Engineer: The target is a papain-family C1A peptidase domain from a chordate: MEQAFAYIKDNGGIDTEECYPYRAEVLQRAVGTIGPISVSIDASLASFRHYSHGVYDDPKCSPIKENHGVLAVGYGSSNGSDYWLVKNSWGTEWGMEGYIMMSRNKHNHCGIATAAVYPVV

The starting design is a 90-residue minibinder: RPKFILIINGEKVLEIYELEDGSLDFKLVNPEAYEITDKEVSEDGNTYSIDVRFIDEETGETITIYLELKKENGRWLVIMLSEREPLSEQ

How does it sit?

Analyst: All structures and binding outcomes here are computer predictions, not measurements. The binder's first strand pairs with the target's Thr114 to Val120 stretch through backbone hydrogen bonds. Its seventh strand lays Val78 and Leu81 against the target's Ser38 to Ser40 and Ala115 to Val117 segments, then reaches target Glu66.

Engineer: The first trial makes F4L, I5V and E83N. In strand one, Phe4 rests on target Val117 and Pro119, while Ile5 bonds to Tyr118's backbone and touches Val120. In strand seven, Glu83 lies against target Glu66. What happens?

Analyst: The modelled interaction gets much stronger, and this becomes the working design. Leu4 keeps the same partners, Val5 adds packing against Tyr118, and Asn83 bonds to the backbones of target Ile64 and Glu66. Removing a negative charge beside Glu66 may help, though the three changes can't be separated.

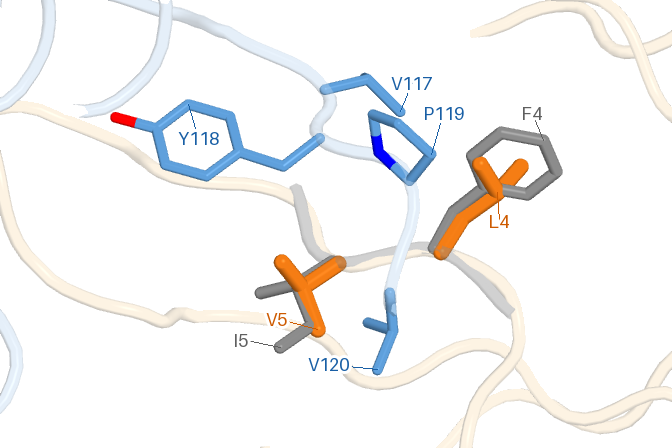
I5V and F4L beside target Val117 to Val120, with old side chains gray, new ones orange and target residues blue. Throughout, dashed lines are the polar contacts of just the one model drawn; the text follows the consensus of the predictions, so the two can differ.

Engineer: What about L81T with P86W? Leu81 nestles against target Val39, Ser40 and Ala115 to Val117, and loop residue Pro86 touches target Lys65.

Analyst: That is predicted to bind far worse, so both are dropped. Trp86 still meets Lys65. Thr81 keeps the backbone bond to Ser40 but packs only against Ala115. A short, polar side chain probably leaves this greasy patch poorly covered.

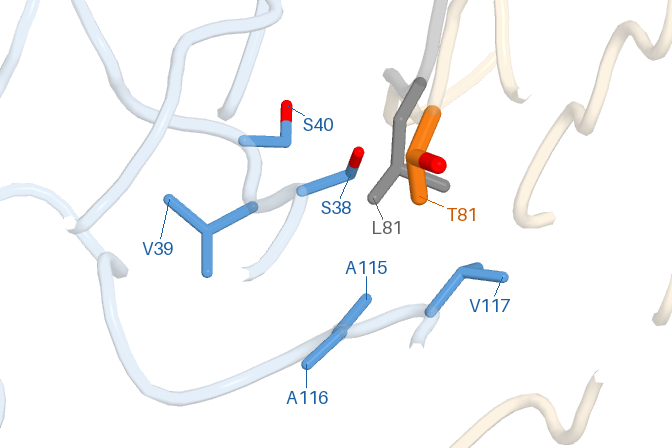
L81T with target Ser38 to Ser40 and Ala115 to Val117.

Engineer: And L4K with L81F? Leu4 covers target Val117 and Pro119, and Leu81 occupies that same patch.

Analyst: The pair is predicted to diminish binding sharply, and the working design stands. Phe81 actually reaches further, adding target Ser38 and Gly69, while Lys4 loses Pro119. A charge on a nonpolar surface or crowding by the ring could outweigh the extra contact.

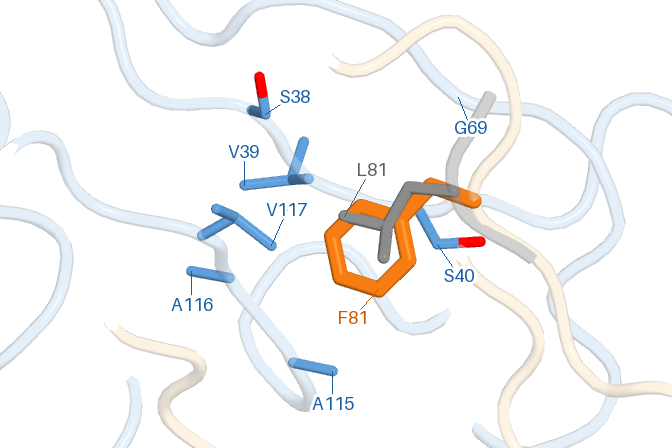
L81F with target Ser38 to Ser40, Gly69 and Ala115 to Val117.

Engineer: Next come R1E, L4I and I7P. Arg1 bonds to target Val121's backbone, Leu4 sits on Val117 and Pro119, and Ile7 pairs with Ala116 while touching Tyr118.

Analyst: Predicted binding falls steeply, and none is kept. No reliable placement emerges, so there are no new contacts to read. Proline lacks the amide hydrogen used in strand pairing, which makes it a plausible culprit.

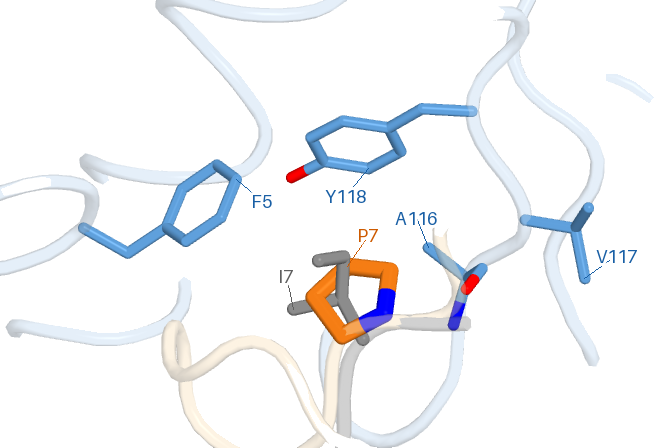
I7P laid onto the earlier design's pose, near target Phe5 and Ala116 to Tyr118.

Engineer: How about I7W, V78N and L81V? Ile7 meets target Ala116 and Tyr118, Val78 touches Ser38 and Val117, and Leu81 spans Val39, Ser40 and Ala115 to Val117.

Analyst: This variant is expected to bind much worse and is discarded. Its position on the target is uncertain. Making three hydrophobic contact residues bulkier, polar and shorter, respectively, may disturb too much of the fit.

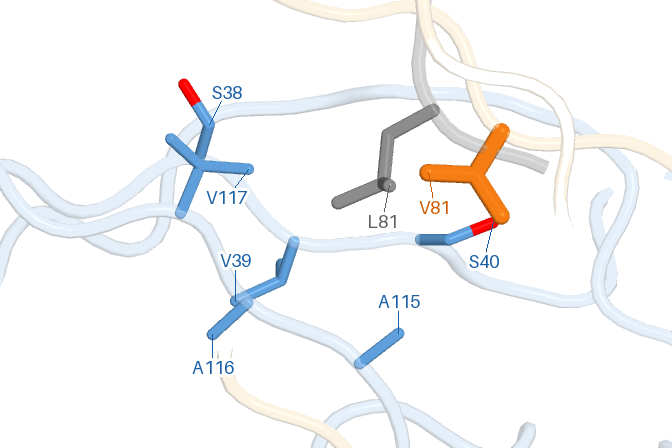
L81V laid onto the earlier design's pose, near target Ser38 to Ser40 and Ala115 to Val117.

Engineer: Then E57I alone. Glu57 is in a loop and has no consistent contact with the target.

Analyst: It is predicted to boost binding, and it joins the working design. Ile57 settles against target Cys19 and Tyr20, with a backbone hydrogen bond to Tyr20. The binder's Asn9 also regains packing on target Arg23, lost in the first trial. A nonpolar side chain seems to give this loop a foothold that glutamate doesn't.

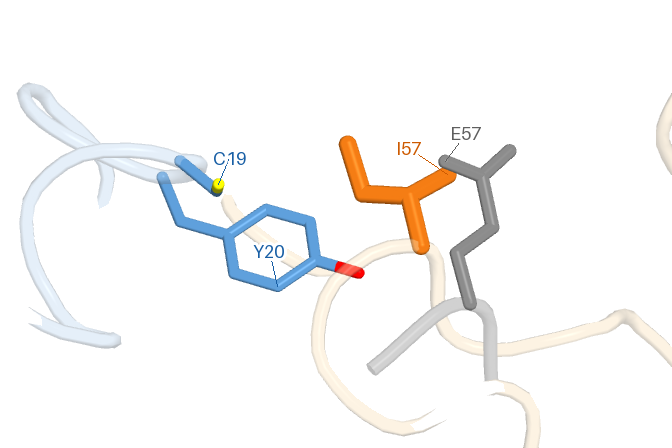
E57I beside target Cys19 and Tyr20.

Engineer: What of I7L with E85I? Ile7 pairs with target Ala116 and leans on Tyr118, while loop residue Glu85 has no lasting partner there.

Analyst: The modelled interaction gets stronger, and both are carried forward. Leu7 keeps the backbone bond and packs against target Phe5, Ala116 and Tyr118. Ile85 stays clear of the target. Leucine branches farther from the backbone, which may let it reach Phe5, although neither change is tested alone.

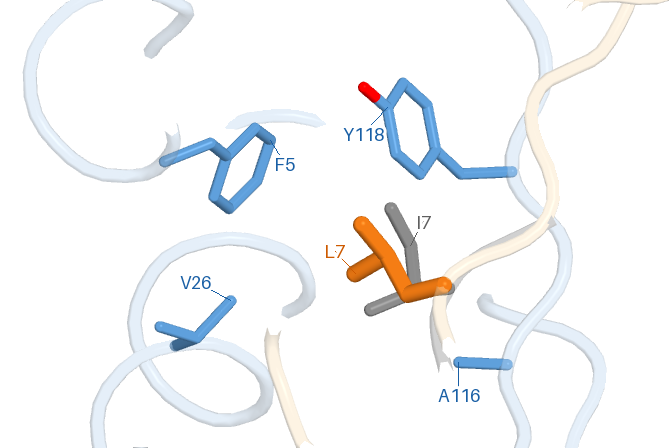
I7L with target Phe5, Val26, Ala116 and Tyr118, the old binder laid onto the new pose.

Engineer: Now P2L, K3Y and V78I. Pro2 touches target Val120, Lys3 pairs with its backbone, and Val78 contacts Ser38 and Val117.

Analyst: Together they are predicted to bind worse, so the working design is unchanged. All three keep their partners, but the binder's Leu67 loses target Val117. The larger Ile78 might displace it, though the contacts explain little here.

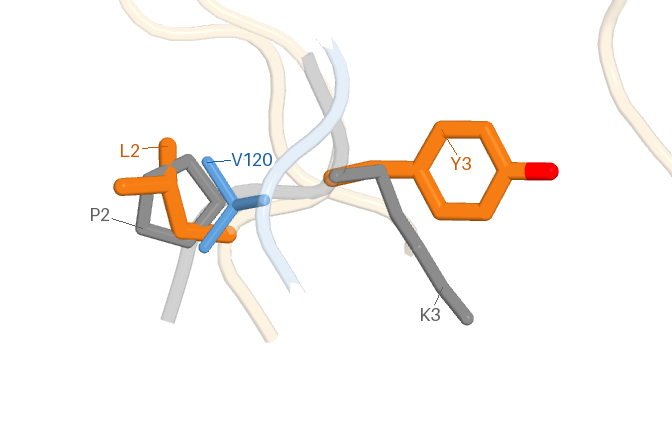
K3Y and P2L beside target Val120.

Engineer: Take K3P, L4F and I57L. Lys3 pairs with target Val120, Leu4 covers Val117 and Pro119, and Ile57 holds Cys19 and Tyr20.

Analyst: The model predicts far weaker binding, with no dependable arrangement, and the set is rejected. Phe4 is compatible with docking in the starting design, so suspicion falls more on proline interrupting the strand pairing. Leu57's share is unknown.

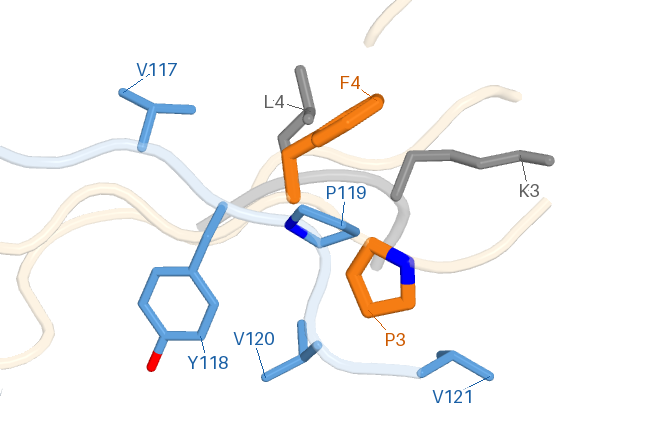
L4F and K3P with target Val117 to Val121.

Engineer: What does V78Y do by itself? Val78 sits against target Ser38 and Val117.

Analyst: It is predicted to diminish binding greatly, so valine stays. Tyr78 touches the same residues, but other binder side chains lose packing: Leu7 on Ala116, Leu67 on Val117 and Leu81 on Ser40. The ring probably props the surfaces apart. Leu67 loses that same contact with Ile78, which also suggests limited room.

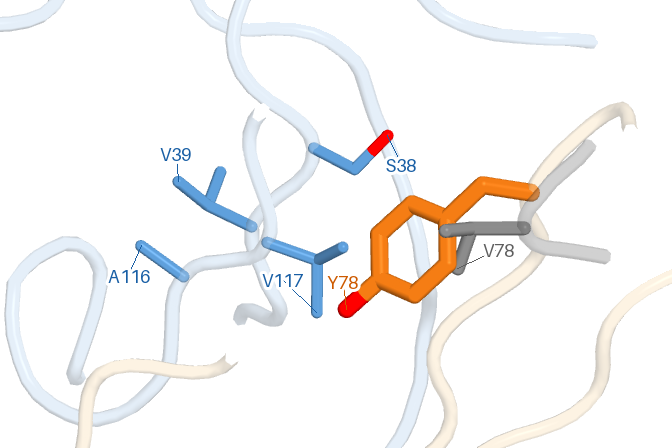
V78Y with target Ser38, Val39, Ala116 and Val117.

Engineer: And K3W with N9W? Lys3 pairs with target Val120. Asn9, in a loop, touches Tyr20 and hydrogen-bonds to Arg23 and Thr114's backbone.

Analyst: The modelled interaction gets much weaker, and neither is adopted. Trp3 keeps its pairing. Trp9 spreads onto target Asn108, Ala113 and Thr114 but gives up the Arg23 hydrogen bond. The binder's Asp56 trades its bond to Tyr20 for a salt bridge with Arg23, and Ile57 loses Cys19 and its own Tyr20 bond. The added bulk may dislodge that loop.

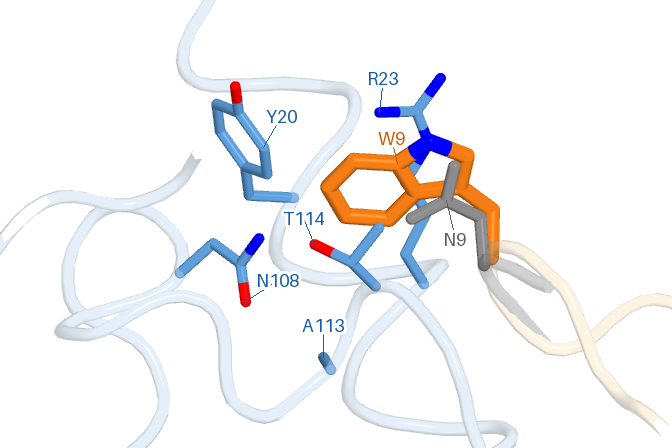
N9W with target Tyr20, Arg23, Asn108, Ala113 and Thr114, the old binder laid onto the new pose.

Engineer: Consider K3I, L7F and E58D. Lys3 pairs with target Val120, Leu7 contacts Phe5, Ala116 and Tyr118, and loop residue Glu58 touches Cys19.

Analyst: These are predicted to bind far worse and are left behind. Ile3 still pairs. Phe7 reaches target Val26 but no longer packs on Phe5 or Ala116, and Asp58 leaves Cys19, only grazing Arg23. The binder's Asn9 and Asp56 both lose Tyr20. A poorly fitting ring and a shortened loop side chain could each contribute.

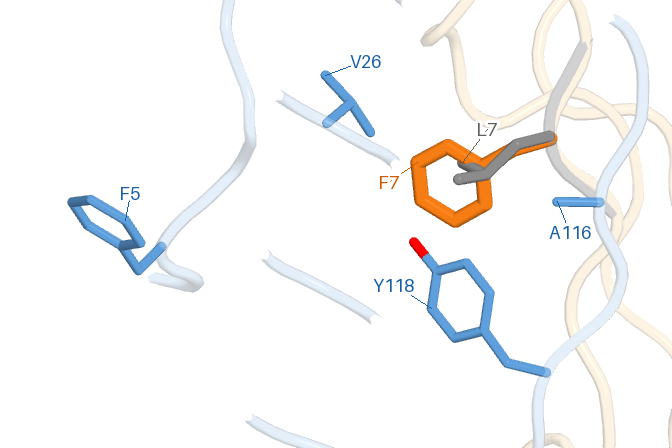
L7F with target Phe5, Val26, Ala116 and Tyr118.

Engineer: How do N30Q, L81V and N83S fare? Loop residue Asn30 has no regular target contact. Leu81 touches target Val39, Ser40, Ala115 and Val117, and Asn83 bonds to the backbones of Ile64 and Glu66.

Analyst: Expected binding drops a long way, so the working design holds. Gln30 remains uninvolved, and Ser83 adds hydrogen bonds to Glu66. Val81 loses Ala115 and Val117, and contacts around target Cys19 and Tyr20 thin out. Valine, like threonine, seems too short to span the patch.

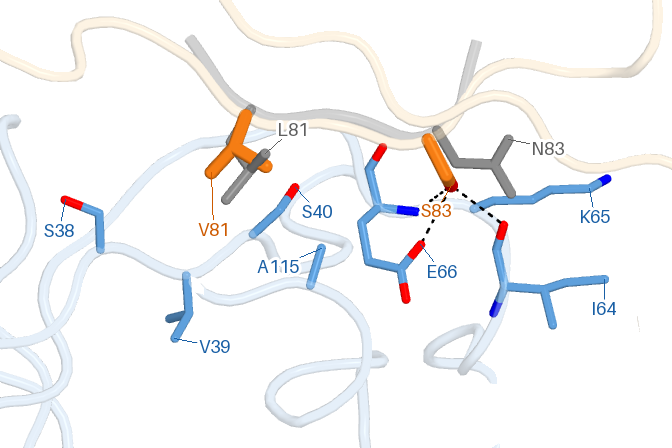
L81V and N83S with target Ser38 to Ser40, Ile64 to Glu66 and Ala115.

Engineer: What about L7I, N9D and L81E? Leu7 meets target Phe5, Ala116 and Tyr118, Asn9 meets Tyr20, Arg23 and Thr114, and Leu81 covers the patch between Val39 and Val117.

Analyst: They are predicted to diminish binding severely, and all are dropped. The binder shifts position. Asp9 forms a salt bridge with Arg23, but Ile7 loses Phe5, and Glu81 leaves the patch, only brushing target His68, Gly69 and Ser89. Burying a charge there is probably costly.

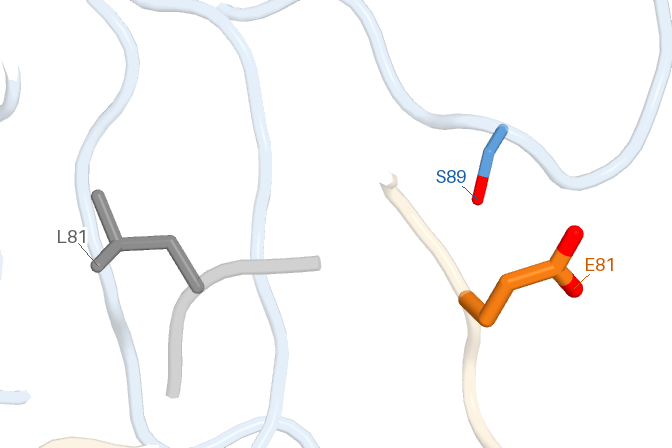
L81E near target Ser89, the old binder laid onto the new pose.

Engineer: And I8A alone? Ile8, in strand one, only skims target Thr114.

Analyst: It is predicted to bind worse, so isoleucine remains. Ala8 skims Thr114 too, but neighboring Asn9 loses target Tyr20 and Arg23, and Arg23 forms a salt bridge with the binder's Asp56. Ile8 may matter indirectly, by holding Asn9 in place.

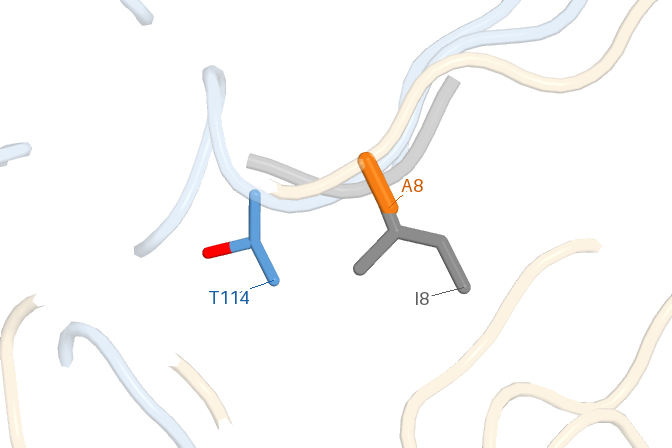
I8A beside target Thr114.

Engineer: Then L6Y, D56I and N83H. Leu6 touches target Val117, Asp56 in strand five hydrogen-bonds to Tyr20, and Asn83 bonds to Ile64 and Glu66.

Analyst: The modelled interaction gets far weaker, and none is retained. The complex has no trustworthy geometry, so the cause is unclear. Crowding at Val117 or losing the polar contacts could be responsible.

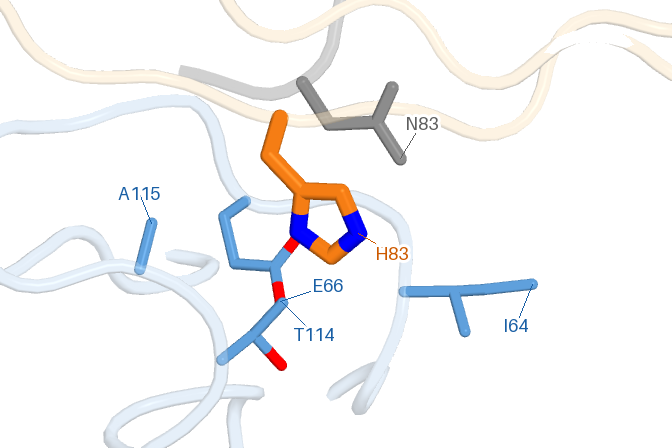
N83H laid onto the earlier design's pose, near target Ile64, Glu66, Thr114 and Ala115.

Engineer: Which design is best overall, and what does this target want?

Analyst: The best carries F4L, I5V, I7L, E57I, E83N and E85I. It is predicted to bind far better than the start, with a confidently modelled interface.

Its sequence is: RPKLVLLINGEKVLEIYELEDGSLDFKLVNPEAYEITDKEVSEDGNTYSIDVRFIDIETGETITIYLELKKENGRWLVIMLSNRIPLSEQ

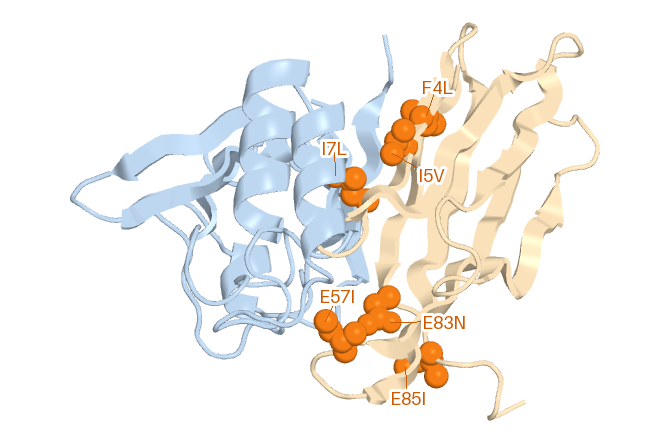
The final complex, target pale blue and binder pale orange, with side chains that differ from the start as orange spheres.

Analyst: The predictions favor an unbroken binder strand paired along the target's Thr114 to Val120, with medium aliphatic side chains: Leu4 and Leu6 on Val117, Val5 on Tyr118, and Leu7 reaching Phe5. On the binder's seventh strand, they favor compact Val78, Leu81 bridging target Val39 and Val117, and neutral, polar Asn83 beside Glu66. Around target Cys19, Tyr20 and Arg23, they favor hydrophobic Ile57 and hydrogen-bonding Asn9 and Asp56, with Ile8 apparently in support.

They disfavor proline in the pairing strand, large rings at binder positions 7, 9 and 78, and shorter, charged or aromatic replacements for Leu81. Only E57I, V78Y and I8A are tested alone, so the other preferences are less certain. Throughout, an extra contact or salt bridge tends not to improve predicted binding when existing packing is lost along with it.